# Mutations in an antibody Fv against a bacterial DUF3253 domain-containing protein

Target, a bacterial DUF3253 domain-containing protein: MTDPHAISATIDALLAERASGKTICPSEVARKLGGEAWRDLMQPVRDVAAERSDAGELEVTHRGEKVDPRNPGGPIRLGRPGGV

Starting Fv, numbered sequentially along each chain: VH: EVQLVQSGAEVKKPGASVKVSCKASGYTFTNYRYHWVRQAPGQGLEWIGYISPYLGTITYARKFQGRVTMTADTSTSTVYMELSSLRSEDTAVYYCARTLSRRPRALPYWGQGTLVTVSS VL: DVQVTQSPSSLSASVGDRVTITCRSSQSLLFSGGENRLSWYLHKPGKAPQLLIYEASNRASGVPDRFSGSGSGTDFTLTISSLQPEDFATYYCQQTYSAEGTFGQGTKVEIK

Predicted structure:
Amino acid sequence: MTDPHAISATIDALLAERASGKTICPSEVARKLGGEAWRDLMQPVRDVAAERSDAGELEVTHRGEKVDPRNPGGPIRLGRPGGV
Amino acid sequence: EVQLVQSGAEVKKPGASVKVSCKASGYTFTNYRYHWVRQAPGQGLEWIGYISPYLGTITYARKFQGRVTMTADTSTSTVYMELSSLRSEDTAVYYCARTLSRRPRALPYWGQGTLVTVSS
Amino acid sequence: DVQVTQSPSSLSASVGDRVTITCRSSQSLLFSGGENRLSWYLHKPGKAPQLLIYEASNRASGVPDRFSGSGSGTDFTLTISSLQPEDFATYYCQQTYSAEGTFGQGTKVEIK
Repeated sequence: MTDPHAISATIDALLAERASGKTICPSEVARKLGGEAWRDLMQPVRDVAAERSDAGELEVTHRGEKVDPRNPGGPIRLGRPGGV
Repeated sequence: EVQLVQSGAEVKKPGASVKVSCKASGYTFTNYRYHWVRQAPGQGLEWIGYISPYLGTITYARKFQGRVTMTADTSTSTVYMELSSLRSEDTAVYYCARTLSRRPRALPYWGQGTLVTVSS
Repeated sequence: DVQVTQSPSSLSASVGDRVTITCRSSQSLLFSGGENRLSWYLHKPGKAPQLLIYEASNRASGVPDRFSGSGSGTDFTLTISSLQPEDFATYYCQQTYSAEGTFGQGTKVEIK
């Protein structure tokens, strides 16, 4: 069972590698953590993103607009709150 | 049956701290979020913050940032709210409340409330 | 900052009256998936608040049919179709669009 804290830490690490205002996609997180089984991590990554987005720790967007990662209407991006 | 049972009433002096407990029962503790809301005499409902035991994520209202600490103890299925540097305007009934799931922020389940009185 | 403001602050009504309470948000509470992040509560002195409506229009379990919610975006309405004696209370809207779950200032409904 994949530890949600490991997923959360991986999101932070990837965002820390990015310049201010840059975003990552959920598949980057899944691939970094899951290797060949990365597709199995896609839903867990979305679940962690939803928890953190609800808490204001993470911003989830689609085409630059803030969305609920549970029903986004399309592909999402994960970013720092306020674009920083 | 879902229950949220809060600790008893408290009387405090200005400058002290208070820690209110809220014991959850009837369901898996980590599947839900726990909010704290207060009502001072003659005032409306005021949201203080929430904690999610799933990741330990926490959000505090800006008004309370720096004075409030929320914790969760999964071994006892209990959430805590500690408010420091108490003032007379912190006199209120403090409620804990639980979400329906980890998703919606709507609060269908509430504790019985804890009266905290701050007086000199 | 997401702010919500209720109207009116108070009202008096008779049993059987249709009552409407409005909640206006400083910004849209609608997510792209069609979900409005707005809930309604009933609160009586000495009791815990009771959830009435979530996501603008969904009635919570055990809430009587006379309570309904409507609206989208920035403007929301709670309607009580036929006021009952037990409906004497203060009503609150709450936005949950932002990380802070801000409540409106409340609307006191008094029975004549």

All structures and binding outcomes below were predicted computationally, and none was measured.

(1) The first mutant combined light-chain F31K and Y97E. F31 had rested against target V67 and D68, and Y97 had grazed target K66. The binder bearing both mutations was predicted to underperform the starting Fv, which remained the parent sequence. No reliable binding pose emerged. Replacing two aromatic rings with charges may have removed useful packing surface.

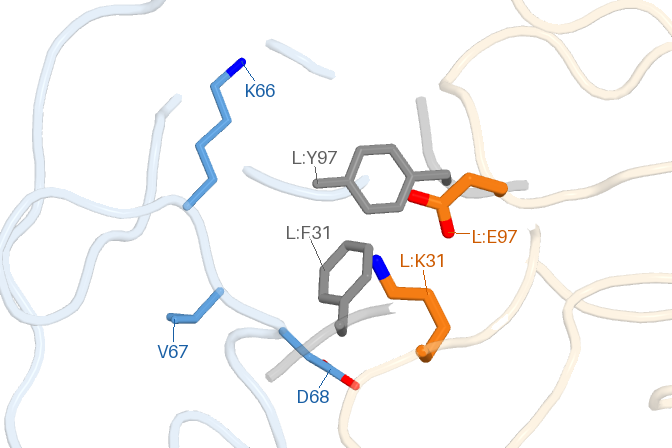
Light-chain F31K and Y97E near target K66, V67 and D68, with old side chains gray, new ones orange and target residues blue. Dashes in these pictures mark polar contacts in a single prediction; the text goes by what most predictions agree on, which may be fewer bonds.

(2) Heavy-chain R33Y was paired with light-chain A99L. R33 had formed salt bridges with target E51 and D54, while A99 had brushed target D54, A55 and G56. The pair was a probable wash in the prediction and was dropped. In a shifted pose, Y33 hydrogen-bonded to target E51 and L99 met target G56 and E57, perhaps offsetting the lost salt bridges.

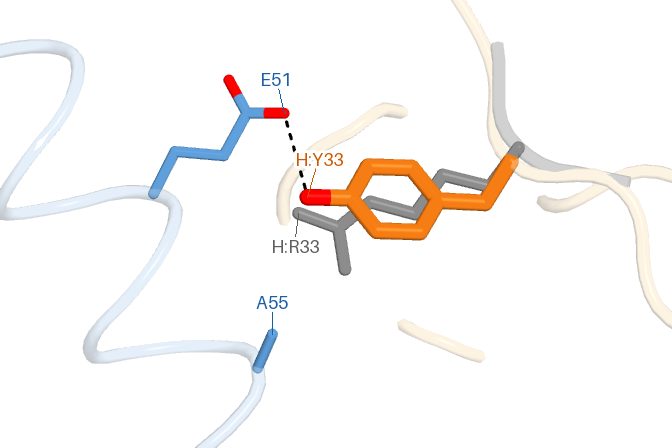
Heavy-chain R33Y near target E51 and A55, with the old binder superposed on the new pose.

(3) Heavy-chain L55I and T57F accompanied light-chain A99V. L55 had nestled against target P4, H5, S8 and R52, whereas T57 and A99 had made only marginal contacts around target A55. The mutant showed greatly reduced predicted binding and was discarded. It could not be placed with confidence, so the loss could not be traced to any one mutation.

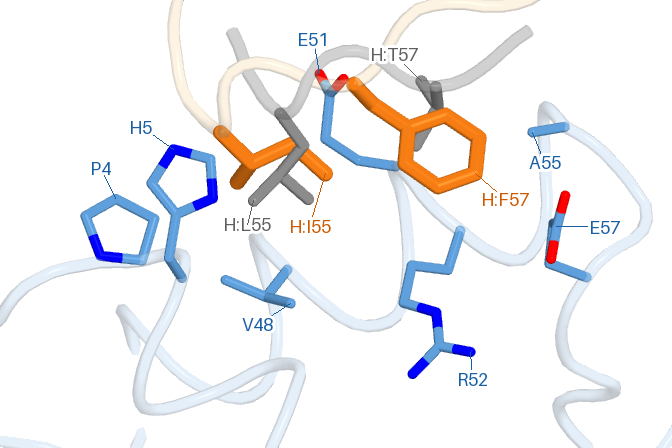
Heavy-chain L55I and T57F near target P4, H5, E51, R52 and E57.

(4) Heavy-chain R102T shortened a side chain that had skimmed target E51, D54 and R70. The binder bearing it was predicted to perform like the parent sequence, which was kept. T102 made no lasting contact, while heavy-chain R103 gained a salt bridge with target D68. The replaced arginine apparently contributed little in this pose.

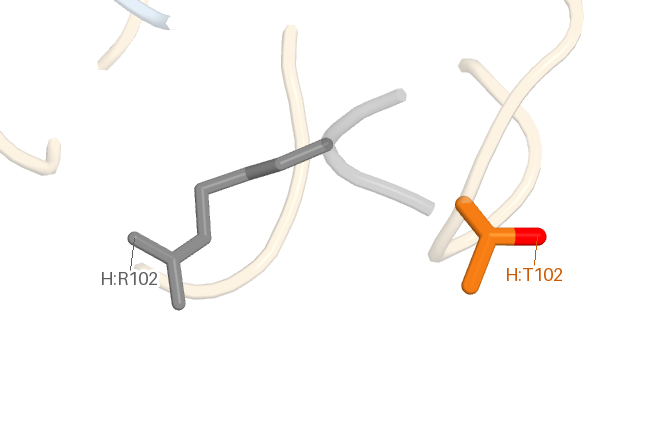
Heavy-chain R102T, with the old binder superposed on the new pose and no target residue close enough to draw.

(5) Heavy-chain Y54R replaced a CDR-H2 tyrosine that had lain against target P4 and E51. The prediction was a large improvement, and the mutant became the parent sequence. R54 kept the P4 contact and formed a salt bridge with E51. The pose shifted, bringing heavy-chain R33 and Y50 onto target E57. Arginine probably suited this site because its aliphatic stem could pack against proline while its charged tip paired with glutamate.

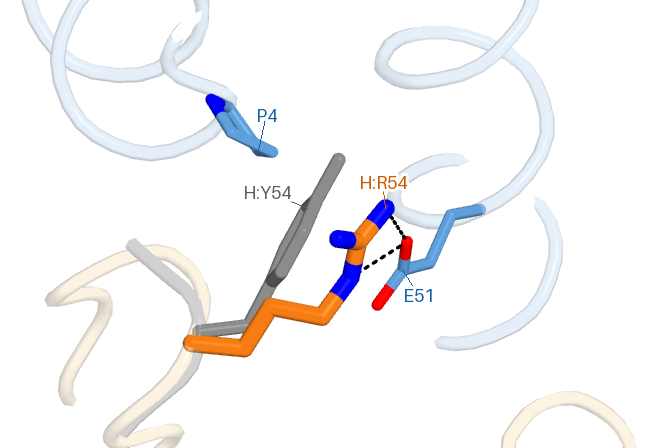
Heavy-chain Y54R near target P4 and E51, with the old binder superposed on the new pose.

(6) Heavy-chain G56S added a side chain where CDR-H2 had lightly touched target H5. The mutant showed reduced predicted binding and was set aside. S56 packed against H5, so the contacts did not explain the decline. The loop may have needed a backbone conformation that glycine adopts more easily.

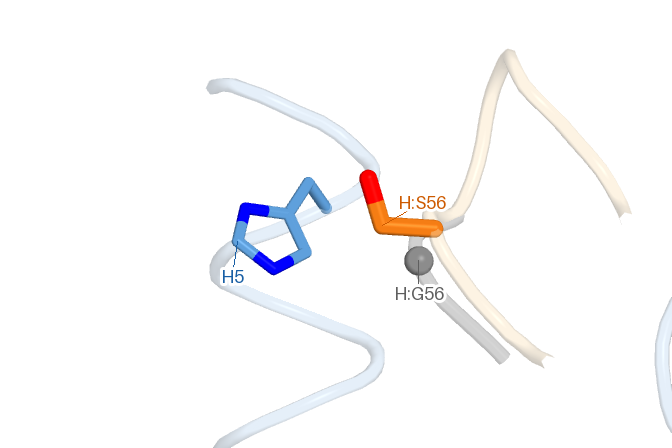
Heavy-chain G56S beside target H5.

(7) Heavy-chain R105Q was combined with light-chain S32V and G33S. R105 had hydrogen-bonded to the target backbone at D54, S32 had done so at V67, and G33 had grazed target D68. This binder was predicted to outperform the parent sequence and replaced it. V32 packed against target K66, V67 and D68, while S33 remained peripheral and Q105 had no stable contact. Broader CDR-L1 packing was a plausible cause, although no mutation was tested alone.

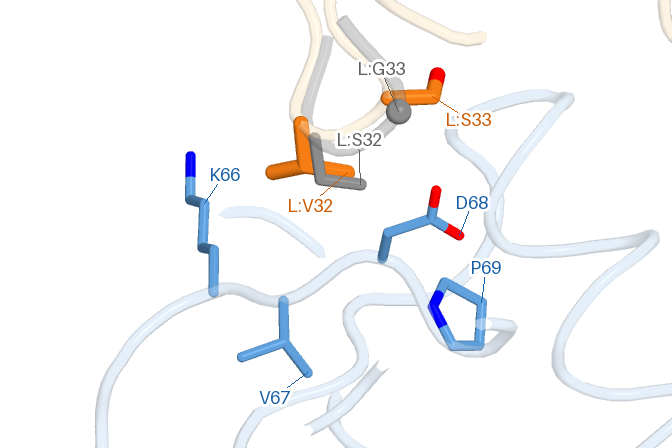
Light-chain S32V and G33S near target K66, V67, D68 and P69.

(8) Heavy-chain R33K was paired with light-chain S33Y. R33 had formed salt bridges with target E51 and E57, and S33 had brushed target D68. The prediction indicated impairment, and neither mutation was kept. Y33 hydrogen-bonded to target D54 and leaned on D68, but K33 made neither salt bridge. Lysine may have lacked the reach and forked tip needed to span two glutamates.

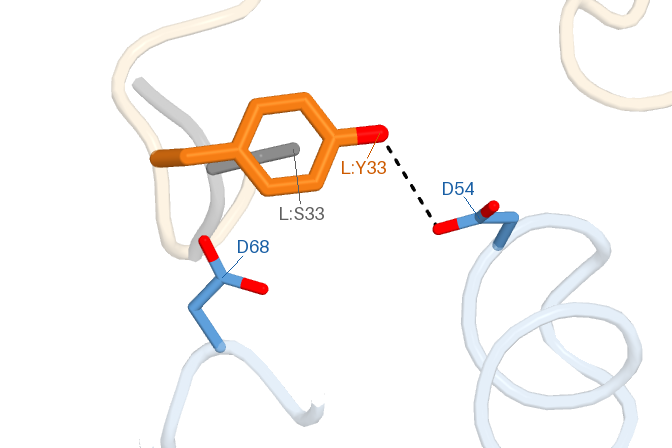
Light-chain S33Y near target D54 and D68.

(9) Light-chain F31T and A99Y were introduced together. F31 had rested on target S53 and D54, and A99 had skimmed target A55, G56 and E57. The mutant showed weaker predicted binding and was dropped. T31 had no steady contact and Y99 remained marginal, suggesting that the ring added in CDR-L3 did not make up for the one removed from CDR-L1.

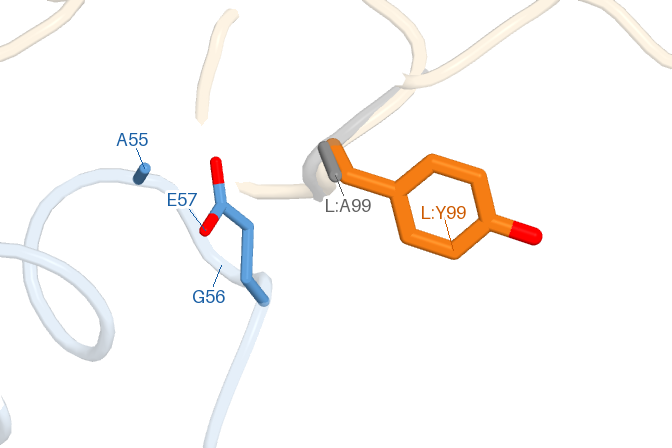
Light-chain A99Y near target A55, G56 and E57.

(10) Heavy-chain R33I changed only the CDR-H1 arginine that had paired with target E51 and E57. The binder bearing it was predicted to fall far short of the parent sequence, and R33 was retained. No dependable pose was found. A short, branched hydrocarbon presumably left the glutamates without a polar partner, which the earlier tyrosine had still supplied for E51.

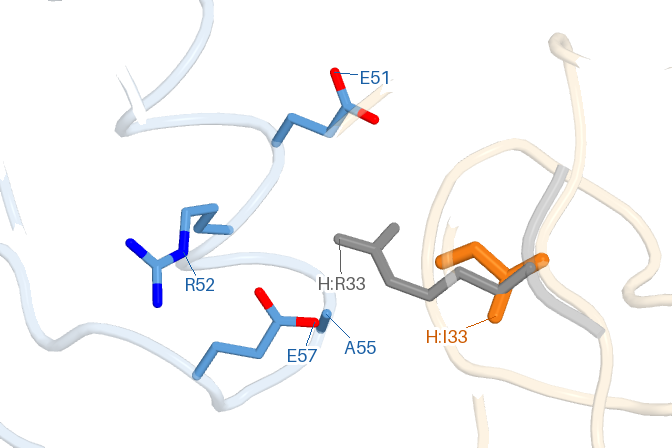
Heavy-chain R33I, superposed on the earlier pose, near target E51, R52, A55 and E57.

(11) Heavy-chain R54Y was combined with T57F in the same loop. R54 had contacted target P4 and E51, while T57 had touched target R52 and hydrogen-bonded to E57. Severe impairment was predicted, and the pair was rejected. The pose was uncertain. The reversion undid a favorable mutation and phenylalanine lacked threonine's hydroxyl, so both may have contributed.

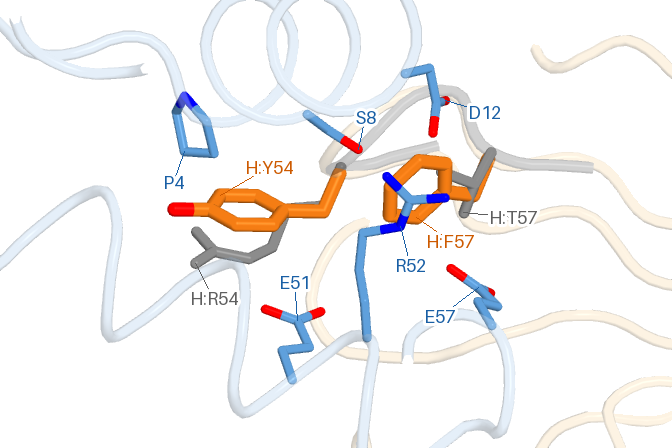
Heavy-chain R54Y and T57F, superposed on the earlier pose, near target P4, E51, R52 and E57.

(12) Heavy-chain L55I and T57Y were tried together. L55 had packed against target P4, V48, E51 and R52, and T57 against target R52 and E57. The mutant showed sharply reduced predicted binding and was discarded. The pose shifted: I55 met target D47, V48 and E51, Y57 reached target H5, S8 and E51, and heavy-chain R33 and Y50 released target E57. Every mutant with an aromatic residue at heavy-chain position 57 fared much worse, suggesting limited room, though each carried other mutations.

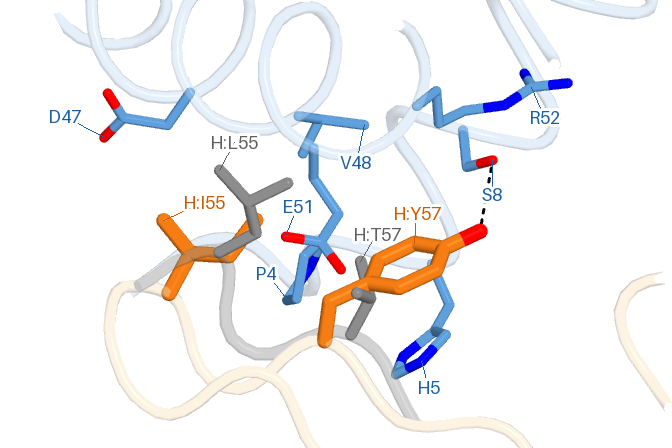
Heavy-chain L55I and T57Y near target H5, S8, D47, V48 and E51, with the old binder superposed on the new pose.

(13) Heavy-chain R102K accompanied light-chain S33D and Y97L. R102 had lain against target E51, S33 had grazed target D68, and Y97 had hydrogen-bonded to target K66. This binder was predicted to perform like the parent sequence, which stayed in place. K102 preserved its contact, D33 approached the like charge of target D54, and L97 lost the hydrogen bond. A new salt bridge from light-chain R37 to target D54 may have compensated.

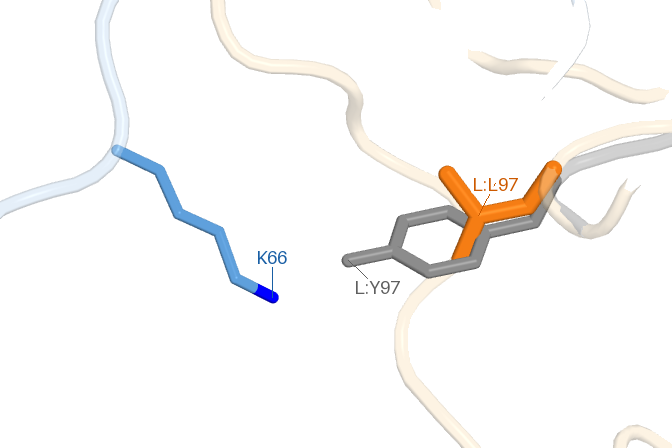
Light-chain Y97L beside target K66.

(14) Heavy-chain R102E was joined by light-chain V32E and S33G. R102 had touched target E51, V32 had covered target K66 through D68, and S33 had brushed D68. The predicted effect was a large impairment, and none was retained. No credible pose was obtained. The two new glutamates may have been repelled by target E51 and D68.

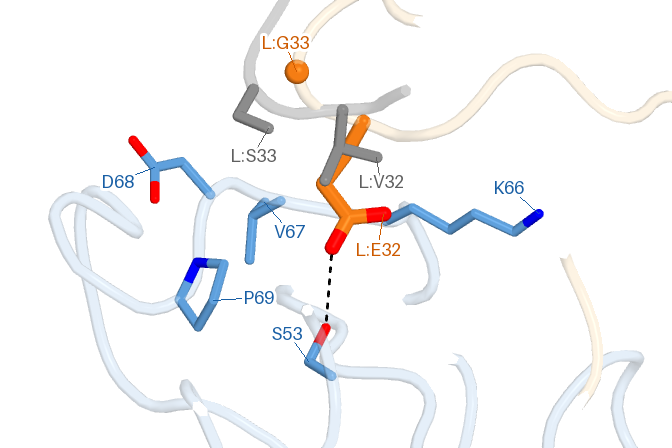
Light-chain V32E and S33G near target S53, K66, V67, D68 and P69.

(15) Heavy-chain N31D altered a CDR-H1 residue with no persistent target contact. The mutant showed essentially unchanged predicted binding and was not adopted. D31 likewise did not engage the target, which probably explained why the added negative charge was tolerated.

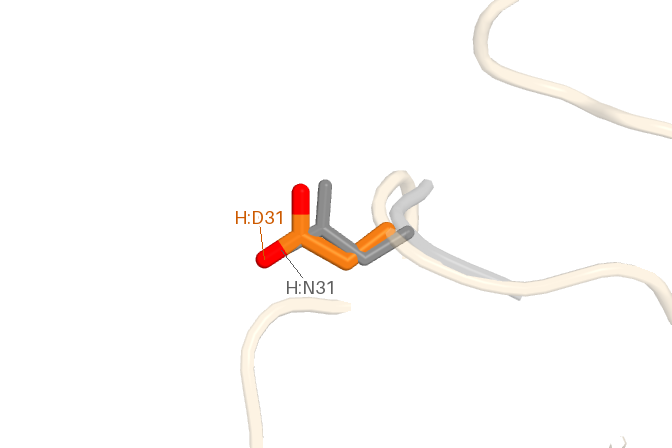
Heavy-chain N31D, with no target residue close enough to draw.

(16) Heavy-chain P104I was paired with light-chain E100V. P104, in CDR-H3, had rested on target A55, whereas E100, in CDR-L3, had made no steady contact. The binder bearing both was predicted to outperform the parent sequence and succeeded it. Neither new side chain engaged the target. Heavy-chain Q105 and light-chain S33 and R37 gained packing, while heavy-chain R33 and R103 lost salt bridges to target E51 and D54, respectively. These mixed changes did not clearly explain the gain.

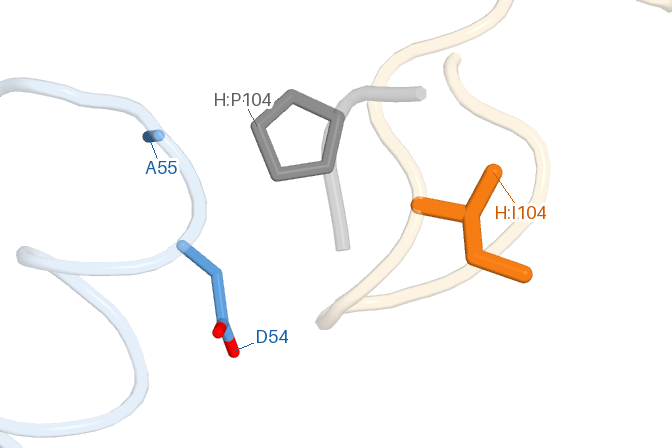
Heavy-chain P104I near target D54 and A55.

(17) Heavy-chain Q105K placed a positive charge on a CDR-H3 position that had contacted target A55. It was a probable wash in the prediction, and Q105 was kept. K105 added a hydrogen bond to the A55 backbone. Heavy-chain R33 and R103 regained their salt bridges, but light-chain R37 lost its own with target D54, so the changes may have cancelled out.

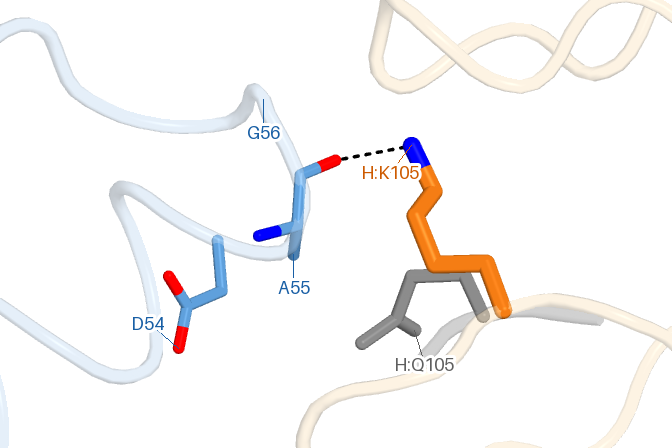
Heavy-chain Q105K near target D54, A55 and G56.

(18) Heavy-chain R102Y replaced the CDR-H3 arginine lying against target E51. The mutant showed reduced predicted binding and was dropped. Y102 still touched E51, but light-chain R37 lost its packing and salt bridge with target D54. Because uncharged threonine had been tolerated in an earlier parent sequence, the ring's bulk seemed a likelier cause than loss of charge alone.

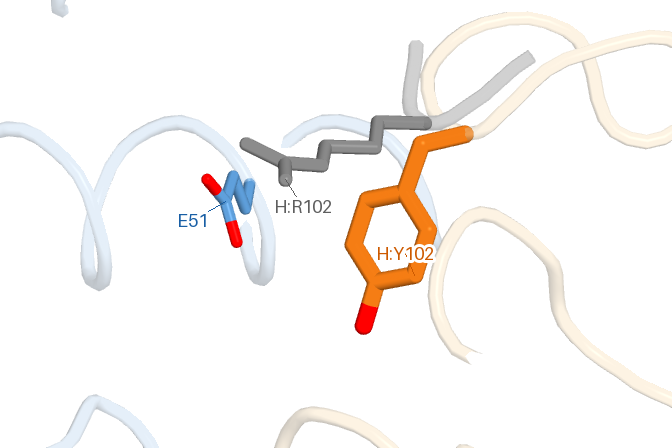
Heavy-chain R102Y beside target E51.

The best design overall was mutant 16, which carried heavy-chain Y54R, P104I and R105Q with light-chain S32V, G33S and E100V. It was predicted to bind far better than the starting Fv, through a confidently modelled interface.

Final sequence: VH: EVQLVQSGAEVKKPGASVKVSCKASGYTFTNYRYHWVRQAPGQGLEWIGYISPRLGTITYARKFQGRVTMTADTSTSTVYMELSSLRSEDTAVYYCARTLSRRIQALPYWGQGTLVTVSS VL: DVQVTQSPSSLSASVGDRVTITCRSSQSLLFVSGENRLSWYLHKPGKAPQLLIYEASNRASGVPDRFSGSGSGTDFTLTISSLQPEDFATYYCQQTYSAVGTFGQGTKVEIK

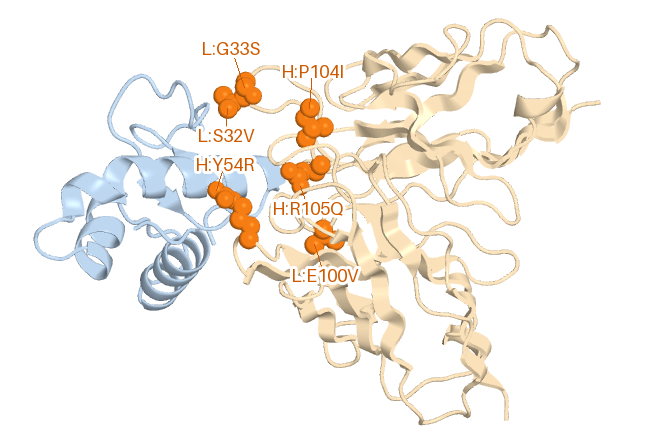
The final complex, with the target pale blue, the binder pale orange and side chains that differ from the start as orange spheres.

The predictions favored a binder that met target E51, D54 and E57 with arginines and hydrogen-bond donors. The clearest preference was for arginine at heavy-chain position 54, pairing with target E51 while packing against P4. Heavy-chain R33, Y50 and T57 converged on target E57, and heavy-chain L55 supplied a nonpolar side chain against target P4, S8, V48 and R52. Light-chain R37 paired with target D54, and light-chain F31 and V32 laid hydrophobic surface over the target loop from V67 to P69. Heavy-chain positions 31 and 105 were more permissive.

The predictions disfavored isoleucine at heavy-chain position 33, serine at 56 and tyrosine at 102. On the less certain evidence of combined mutations, they also argued against aromatic residues at heavy-chain position 57, removal of the light-chain F31 ring, and glutamates facing target E51 and D68.